User: The target is uracil-DNA glycosylase from Bacteroidota, possibly a single domain of it: METQSSCPKLEKCPIYLKNVFFNPNAGETYRKVYCTAGKEKYTSCKRYLVSEKVGKPVPESIMPNCSLTVDEIIAKYNL
The starting nanobody, numbered sequentially along the chain, is: QVQLQESGGGLVQPGGSLRLSCAASGRTADILFDSWFRQAPGKEREFVAVALHHSPDTFYADSVQGRFTVSRDDAKNTVYLQMNSLKPEDTAVYYCAILVGGPGHKLYEYWGQGTQVTVSA

This is the structural model for those sequences.
């Protein structure tokens, strides 16, 4: 079974799709470090982990390296 | 309200090393990552390296992979770029930048003024 190199959620993720940042380099950095960096990397992304647990869209303000735990994010944002 | 100051640039021979520093001052909000970019004369600014906060992850441009190392000293609010095996192609003004969280869940990027690195053949 082949290891997927890109996050399976990328086609609907605002971090991947659109410039939610002032400078597009910030978005490109997250895409390179998480979204297209292989399974070990994208499964460490907080956006991925929260989405897997709640099954609904994750707010745009939550970054892949958010310092809160998955449960703290869910509680803070009432997900 | 964050100010960034680069230092450590200079003139070096090919094969030499330099360490750049980027000190952050002012109100330090939630920093999400630290990046280095560079711009050679007549060229567009290009990505060099990034270190994420709250994660050990780093990422490098192909042209510098294996030669440059980014690191942080969180106690000093300073990020470093260790540049080894320097080549004339590395000649550029080097900029540090940070992404921070701000009011209203907005994200902000701050940039330093740059430091010149010259690698003379």
């Amino acid at each position: 079974m082949e290891t997927q190199s890109s996050c399976p959620k990328l086609e609907k993720c605002p971090i991947y799709l659109k410039n939610v940042f002032f400078n597009p380099n910030a978005g490109e950095t997250y895409r390179k470090v998480y979204c297209t960096a292989g399974k070990e990397k994208y499964t460490s992304c907080k956006r991925y982990l929260v989405s897997e647990k709640v099954g609904k869209p994750v707010p745009e303000s939550i970054m892949p390296n958010c310092s809160l735990t998955v449960d703290e994010i869910i509680a803070k944002y009432n997900l | 309200q964050v100010q960034l100051q680069e230092s450590g640039g200079g003139l070096v021979q090919p094969g030499g090393s330099l360490r750049l520093s980027c000190a952050a001052s002012g109100r330090t909000a939630d920093i999400l990552f630290d990046s280095w970019f560079r711009q050679a004369p007549g060229k567009e600014r290009e990505f060099v390296a990034v270190a994420l906060h709250h994660s050990p992850d780093t990422f490098y441009a192909d042209s510098v992979q294996g030669r440059f190392t980014v690191s942080r000293d969180d106690a000093k609010n300073t990020v470093y770029l260790q540049m080894n095996s320097l080549k004339p192609e590395d000649t550029a003004v080097y900029y540090c930048a940070i992404l921070v969280g701000g009011p209203g869940h907005k994200l902000y990027e701050y940039w330093g003024q740059g430091t010149q690195v010259t690698v003379s053949a």

Reply: All structures and binding effects here are computed, not measured.

User: True or false: with His53→Pro in CDR2, the binder is predicted to bind less well than the starting design.

Reply: True, it binds less well in the model. His53 makes a backbone hydrogen bond to the target's Asn65, while the variant has no reliable placement. Proline lacks a backbone NH and restricts the loop, which may disrupt that bond.

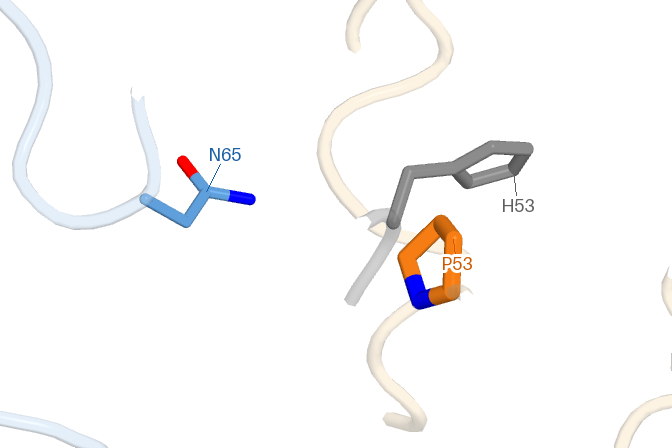
His53→Pro beside Asn65, with the old side chain gray, the new one orange and target residues blue. These views use one predicted model apiece and draw its polar contacts as dashes; the text goes by what most predictions agree on, which may be fewer bonds.

User: How does Ser55→Thr/Gly101→Gln change predicted affinity?

Reply: It probably raises it, so this variant becomes the incumbent. In CDR2, Ser55 only grazes the target's Tyr34, whereas Thr55 rests against Asn65. In CDR3, Gln101 hydrogen-bonds to the backbone of the target's Ser61, where glycine had no steady contact. Either change could be responsible.

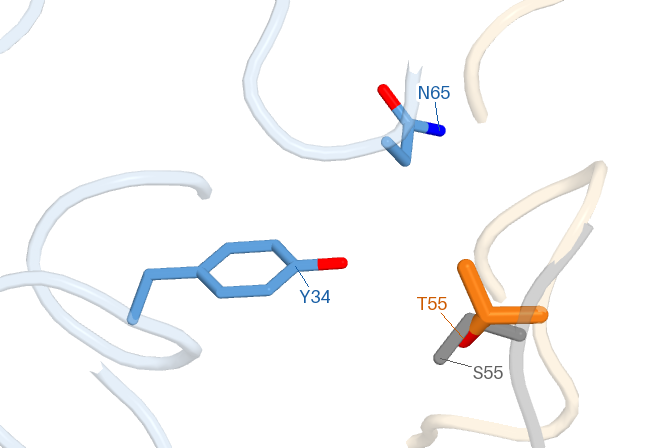
Ser55→Thr with the target's Tyr34 and Asn65.

User: Does Phe33→Gly in CDR1 make the modelled association less stable?

Reply: Yes, less stable. Phe33 covers the target's helical Ala26, Thr29 and Tyr30, and glycine holds none of them. Binder Leu52 and Leu99 also lose contacts, suggesting that this hydrophobic side chain supports its neighbors.

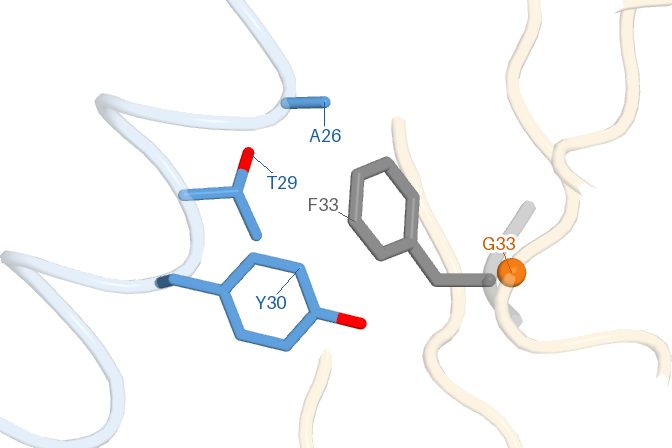
Phe33→Gly with the target's Ala26, Thr29 and Tyr30.

User: Up, down or flat: how does Leu32→Asp in CDR1 affect predicted binding?

Reply: Down. The backbone hydrogen bond to the target's Asn65 survives, but the packing against Met63 goes. A short, charged side chain is probably a poor partner for methionine.

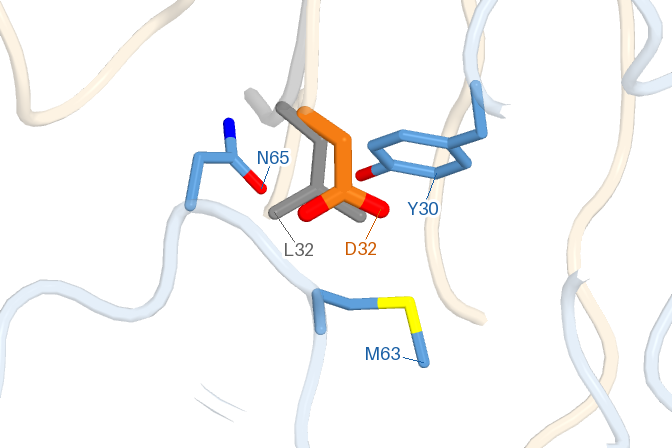
Leu32→Asp with the target's Tyr30, Met63 and Asn65.

User: True or false: with Leu32→Val/Phe59→Pro, predicted binding falls below the incumbent's.

Reply: True, far below. Val32 keeps leucine's contacts with the target's Met63 and Asn65. In CDR2, Pro59 keeps the target's Val33 but loses Lys32, and several CDR3 contacts vanish too. Trading a broad aromatic ring for proline is a plausible cause, though neither change is isolated.

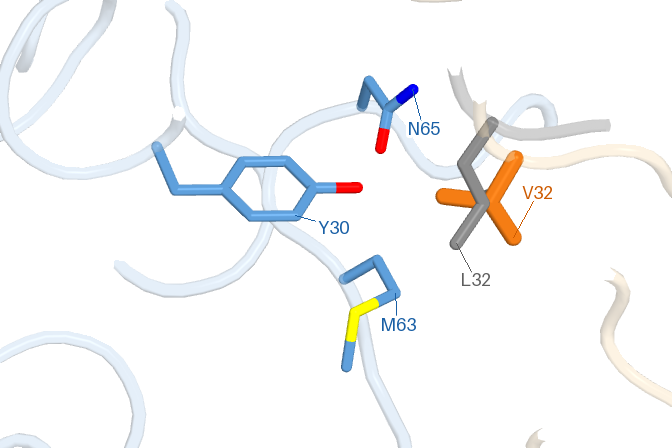
Leu32→Val with the target's Tyr30, Met63 and Asn65.

User: How does Leu99→Asp in CDR3 change predicted affinity?

Reply: It probably raises it, making a new incumbent. Position 99 trades packing against the target's Ala26 for a hydrogen bond to Asn23, while binder Glu109 loses its own bond to that residue. Aspartate may be the better-placed partner for the asparagine amide.

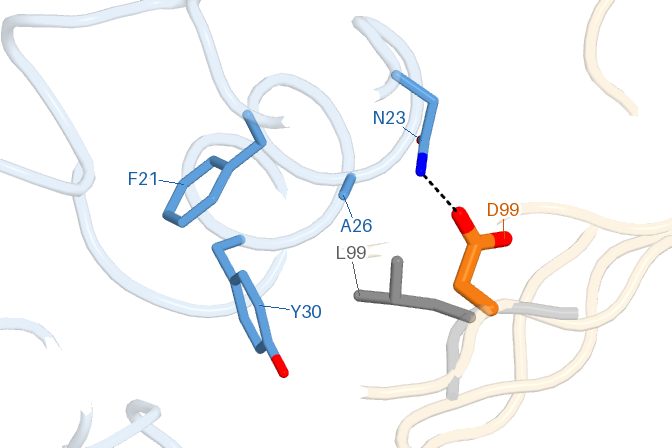
Leu99→Asp with the target's Phe21, Asn23, Ala26 and Tyr30.

User: Does Phe33→Glu/Asp99→Ile make the modelled association less stable?

Reply: Yes, much less stable. Glu33 keeps only the target's Tyr30, losing Ala26 and Thr29. Ile99 touches Phe21 but cannot supply the side-chain hydrogen bond to Asn23. Charge on a hydrophobic patch and the loss of a polar partner may both hurt.

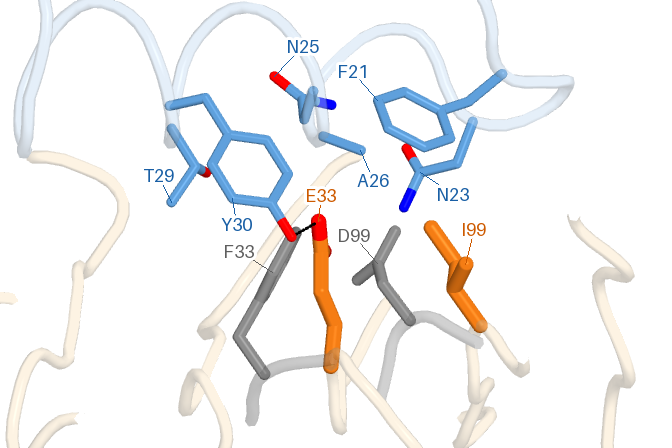
Phe33→Glu/Asp99→Ile with the target's Phe21, Asn23, Ala26, Thr29 and Tyr30.

User: Up, down or flat: how does Leu52→Pro/Asp99→Asn/Gln101→Tyr/Leu107→Tyr affect predicted binding?

Reply: Sharply down, with no dependable binding geometry. In the incumbent, CDR2's Leu52 lies against the target's Val33, Tyr34 and Asn65, and CDR3's Leu107 against Phe21, Ala26 and Met63. Asp99 and Gln101 bond to Asn23 and Ser61. With all these disturbed together, no single change can be blamed.

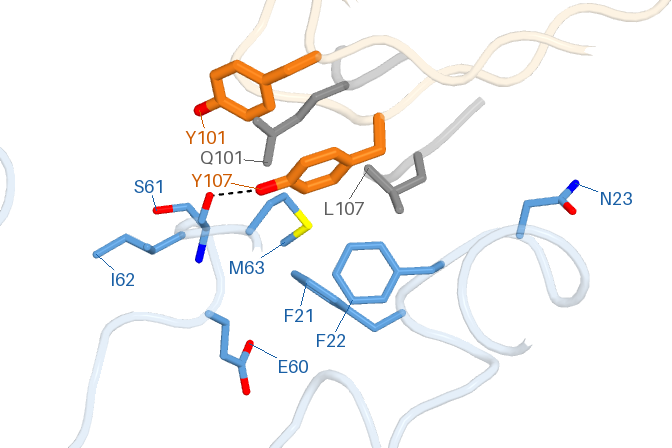
Leu107→Tyr and Gln101→Tyr with the target's Phe21, Asn23, Ser61 and Met63.

User: True or false: with Phe33→Tyr/Leu52→Phe, the binder is expected to bind less well than the incumbent.

Reply: True, the prediction is weaker. Tyr33 keeps phenylalanine's contacts, and Phe52 adds the target's Thr29 and Tyr30 to leucine's. The contacts don't explain the decline, although two larger side chains might crowd the same helix.

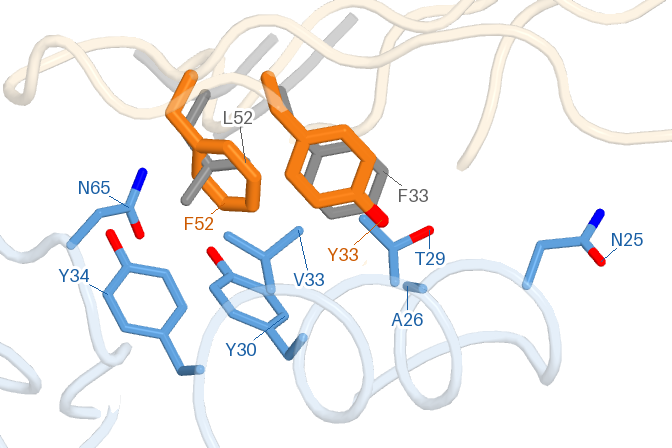
Leu52→Phe and Phe33→Tyr with the target's Thr29, Tyr30, Val33 and Tyr34.

User: How does Asp57→Pro in CDR2 change predicted affinity?

Reply: It probably lowers it. Asp57 forms a salt bridge with the target's Lys41 and a hydrogen bond with Tyr34. Proline can make neither and retains only the contact with Val33, so the carboxylate appears to matter.

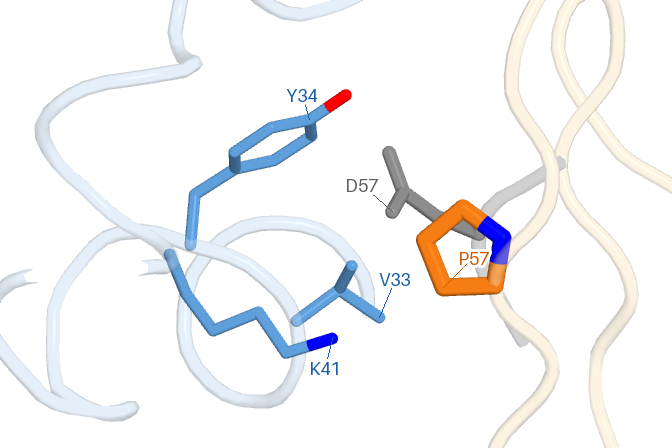
Asp57→Pro with the target's Val33, Tyr34 and Lys41.

User: Does Phe33→Leu/Glu109→Leu make the modelled association less stable?

Reply: No, it becomes more stable, and this variant is the new incumbent. Leu33 keeps the target's Ala26 and Tyr30 but releases Thr29. In CDR3, Leu109 gives up glutamate's hydrogen bond to Asn25 and lies against Phe22 and Asn23. Binder Leu32, Phe37 and Phe59 gain contacts too. The pair may allow a closer hydrophobic fit.

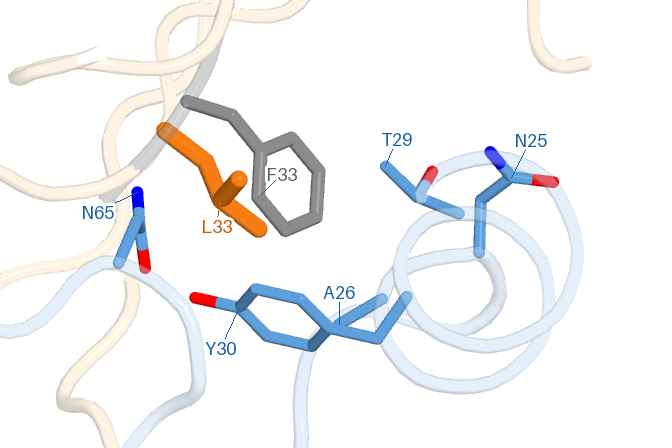
Phe33→Leu with the target's Ala26, Thr29 and Tyr30.

User: Up, down or flat: how does Ala29→Tyr/Pro103→Tyr affect predicted binding?

Reply: Flat, so the incumbent stays. Neither original residue has a lasting target contact. Tyr29 in CDR1 still has none, and Tyr103 in CDR3 only brushes the target's Lys76, apparently too little to matter.

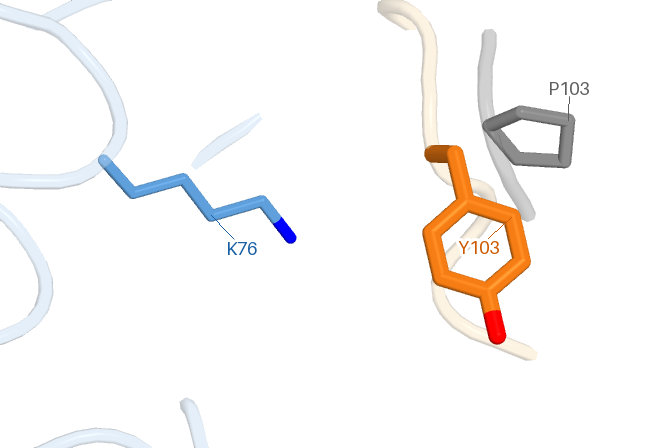
Pro103→Tyr with the target's Lys76.

User: True or false: with Ala29→Tyr/Pro103→Tyr/Gly104→Tyr/His105→Gly, predicted binding falls below the incumbent's.

Reply: False; it is predicted to bind better, and all these changes carry forward. Tyr103 now leans on the target's Lys76 and bonds to it through backbone, while binder Asp30 gains a hydrogen bond to Ser67. Positions 104 and 105 hardly touch the target before or after. Yet they are all that distinguishes this from the previous variant, so they may help by reshaping CDR3.

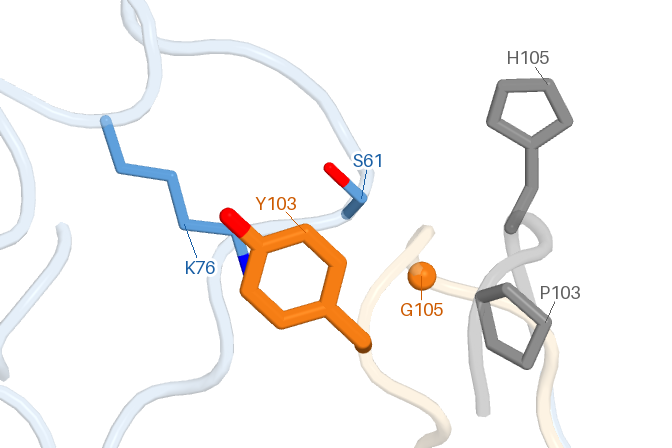
His105→Gly and Pro103→Tyr with the target's Ser61 and Lys76, the old binder overlaid on the new pose.

User: How does Leu32→Gln/Leu107→Ile change predicted affinity?

Reply: It probably lowers it. Both positions keep the target's Met63 but lose Phe21, and Ile107 also loses Val20. Binder Asp30 lets go of Ser67. Polar glutamine and differently branched isoleucine may fit this hydrophobic patch less well than leucines.

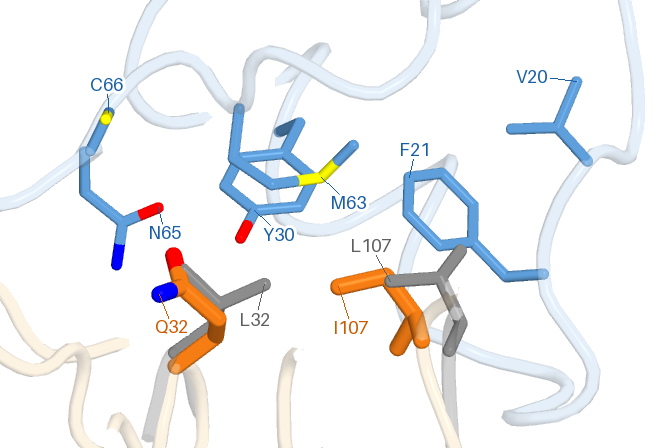
Leu32→Gln/Leu107→Ile with the target's Val20, Phe21, Met63 and Asn65.

User: Does Ile31→Thr/Gly102→Asp make the modelled association less stable?

Reply: No, it becomes more stable, and this variant takes over as incumbent. Neither position 31 in CDR1 nor 102 in CDR3 touches the target steadily before or after, so the contacts don't explain the gain.

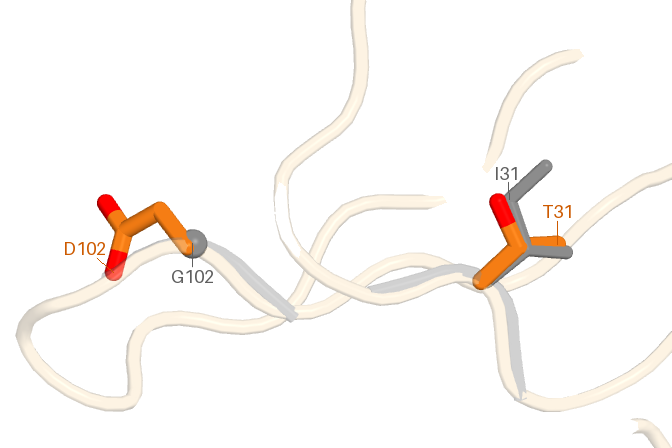
Ile31→Thr/Gly102→Asp, with no target residue near enough to draw.

User: Up, down or flat: how does Asp30→Thr/Leu107→Gln affect predicted binding?

Reply: Down. In CDR1, Asp30 hydrogen-bonds to the target's Ser67, which Thr30 scarcely reaches. Gln107 keeps Phe21 and Met63 but loses Val20, and binder Leu32 and His54 shed contacts. The lost bonds and the added polarity on a hydrophobic patch could both contribute.

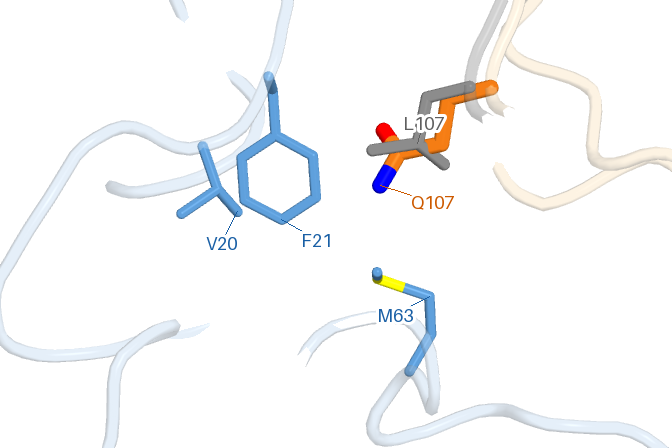
Leu107→Gln with the target's Val20, Phe21 and Met63.

User: Which design is best overall, and what does this target want?

Reply: The best, predicted to bind far better than the start, is: QVQLQESGGGLVQPGGSLRLSCAASGRTYDTLLDSWFRQAPGKEREFVAVALHHTPDTFYADSVQGRFTVSRDDAKNTVYLQMNSLKPEDTAVYYCAIDVQDYYGKLYLYWGQGTQVTVSA

It carries Ala29→Tyr/Ile31→Thr/Phe33→Leu/Ser55→Thr/Leu99→Asp/Gly101→Gln/Gly102→Asp/Pro103→Tyr/Gly104→Tyr/His105→Gly/Glu109→Leu.

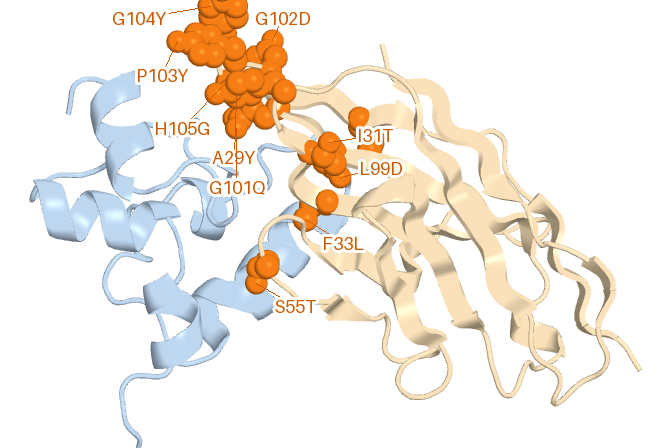
The final complex, with the target pale blue, the binder pale orange and changed side chains as orange spheres.

The predictions favor hydrophobic binder residues on two surfaces. Leu32, Leu107 and Leu109 cover the target's loop residues Val20, Phe21, Phe22 and Met63, while Leu33, Leu52 and Phe59 line the helix from Ala26 to Val33.

Around these they favor specific polar pairs: binder Asp99 with target Asn23, Asp57 with Lys41, Asp30 with Ser67 and Gln101 with Ser61, plus backbone bonds from positions 32 and 53 to Asn65. Tyr103 reaches Lys76 when its neighbors change too.

They disfavor proline at 53 or 57, glycine at 33 and aspartate at 32. With less certainty, since these come in combinations, they also disfavor proline at 52 or 59, charge at 33, larger rings at 33 and 52 together, and replacing Leu107.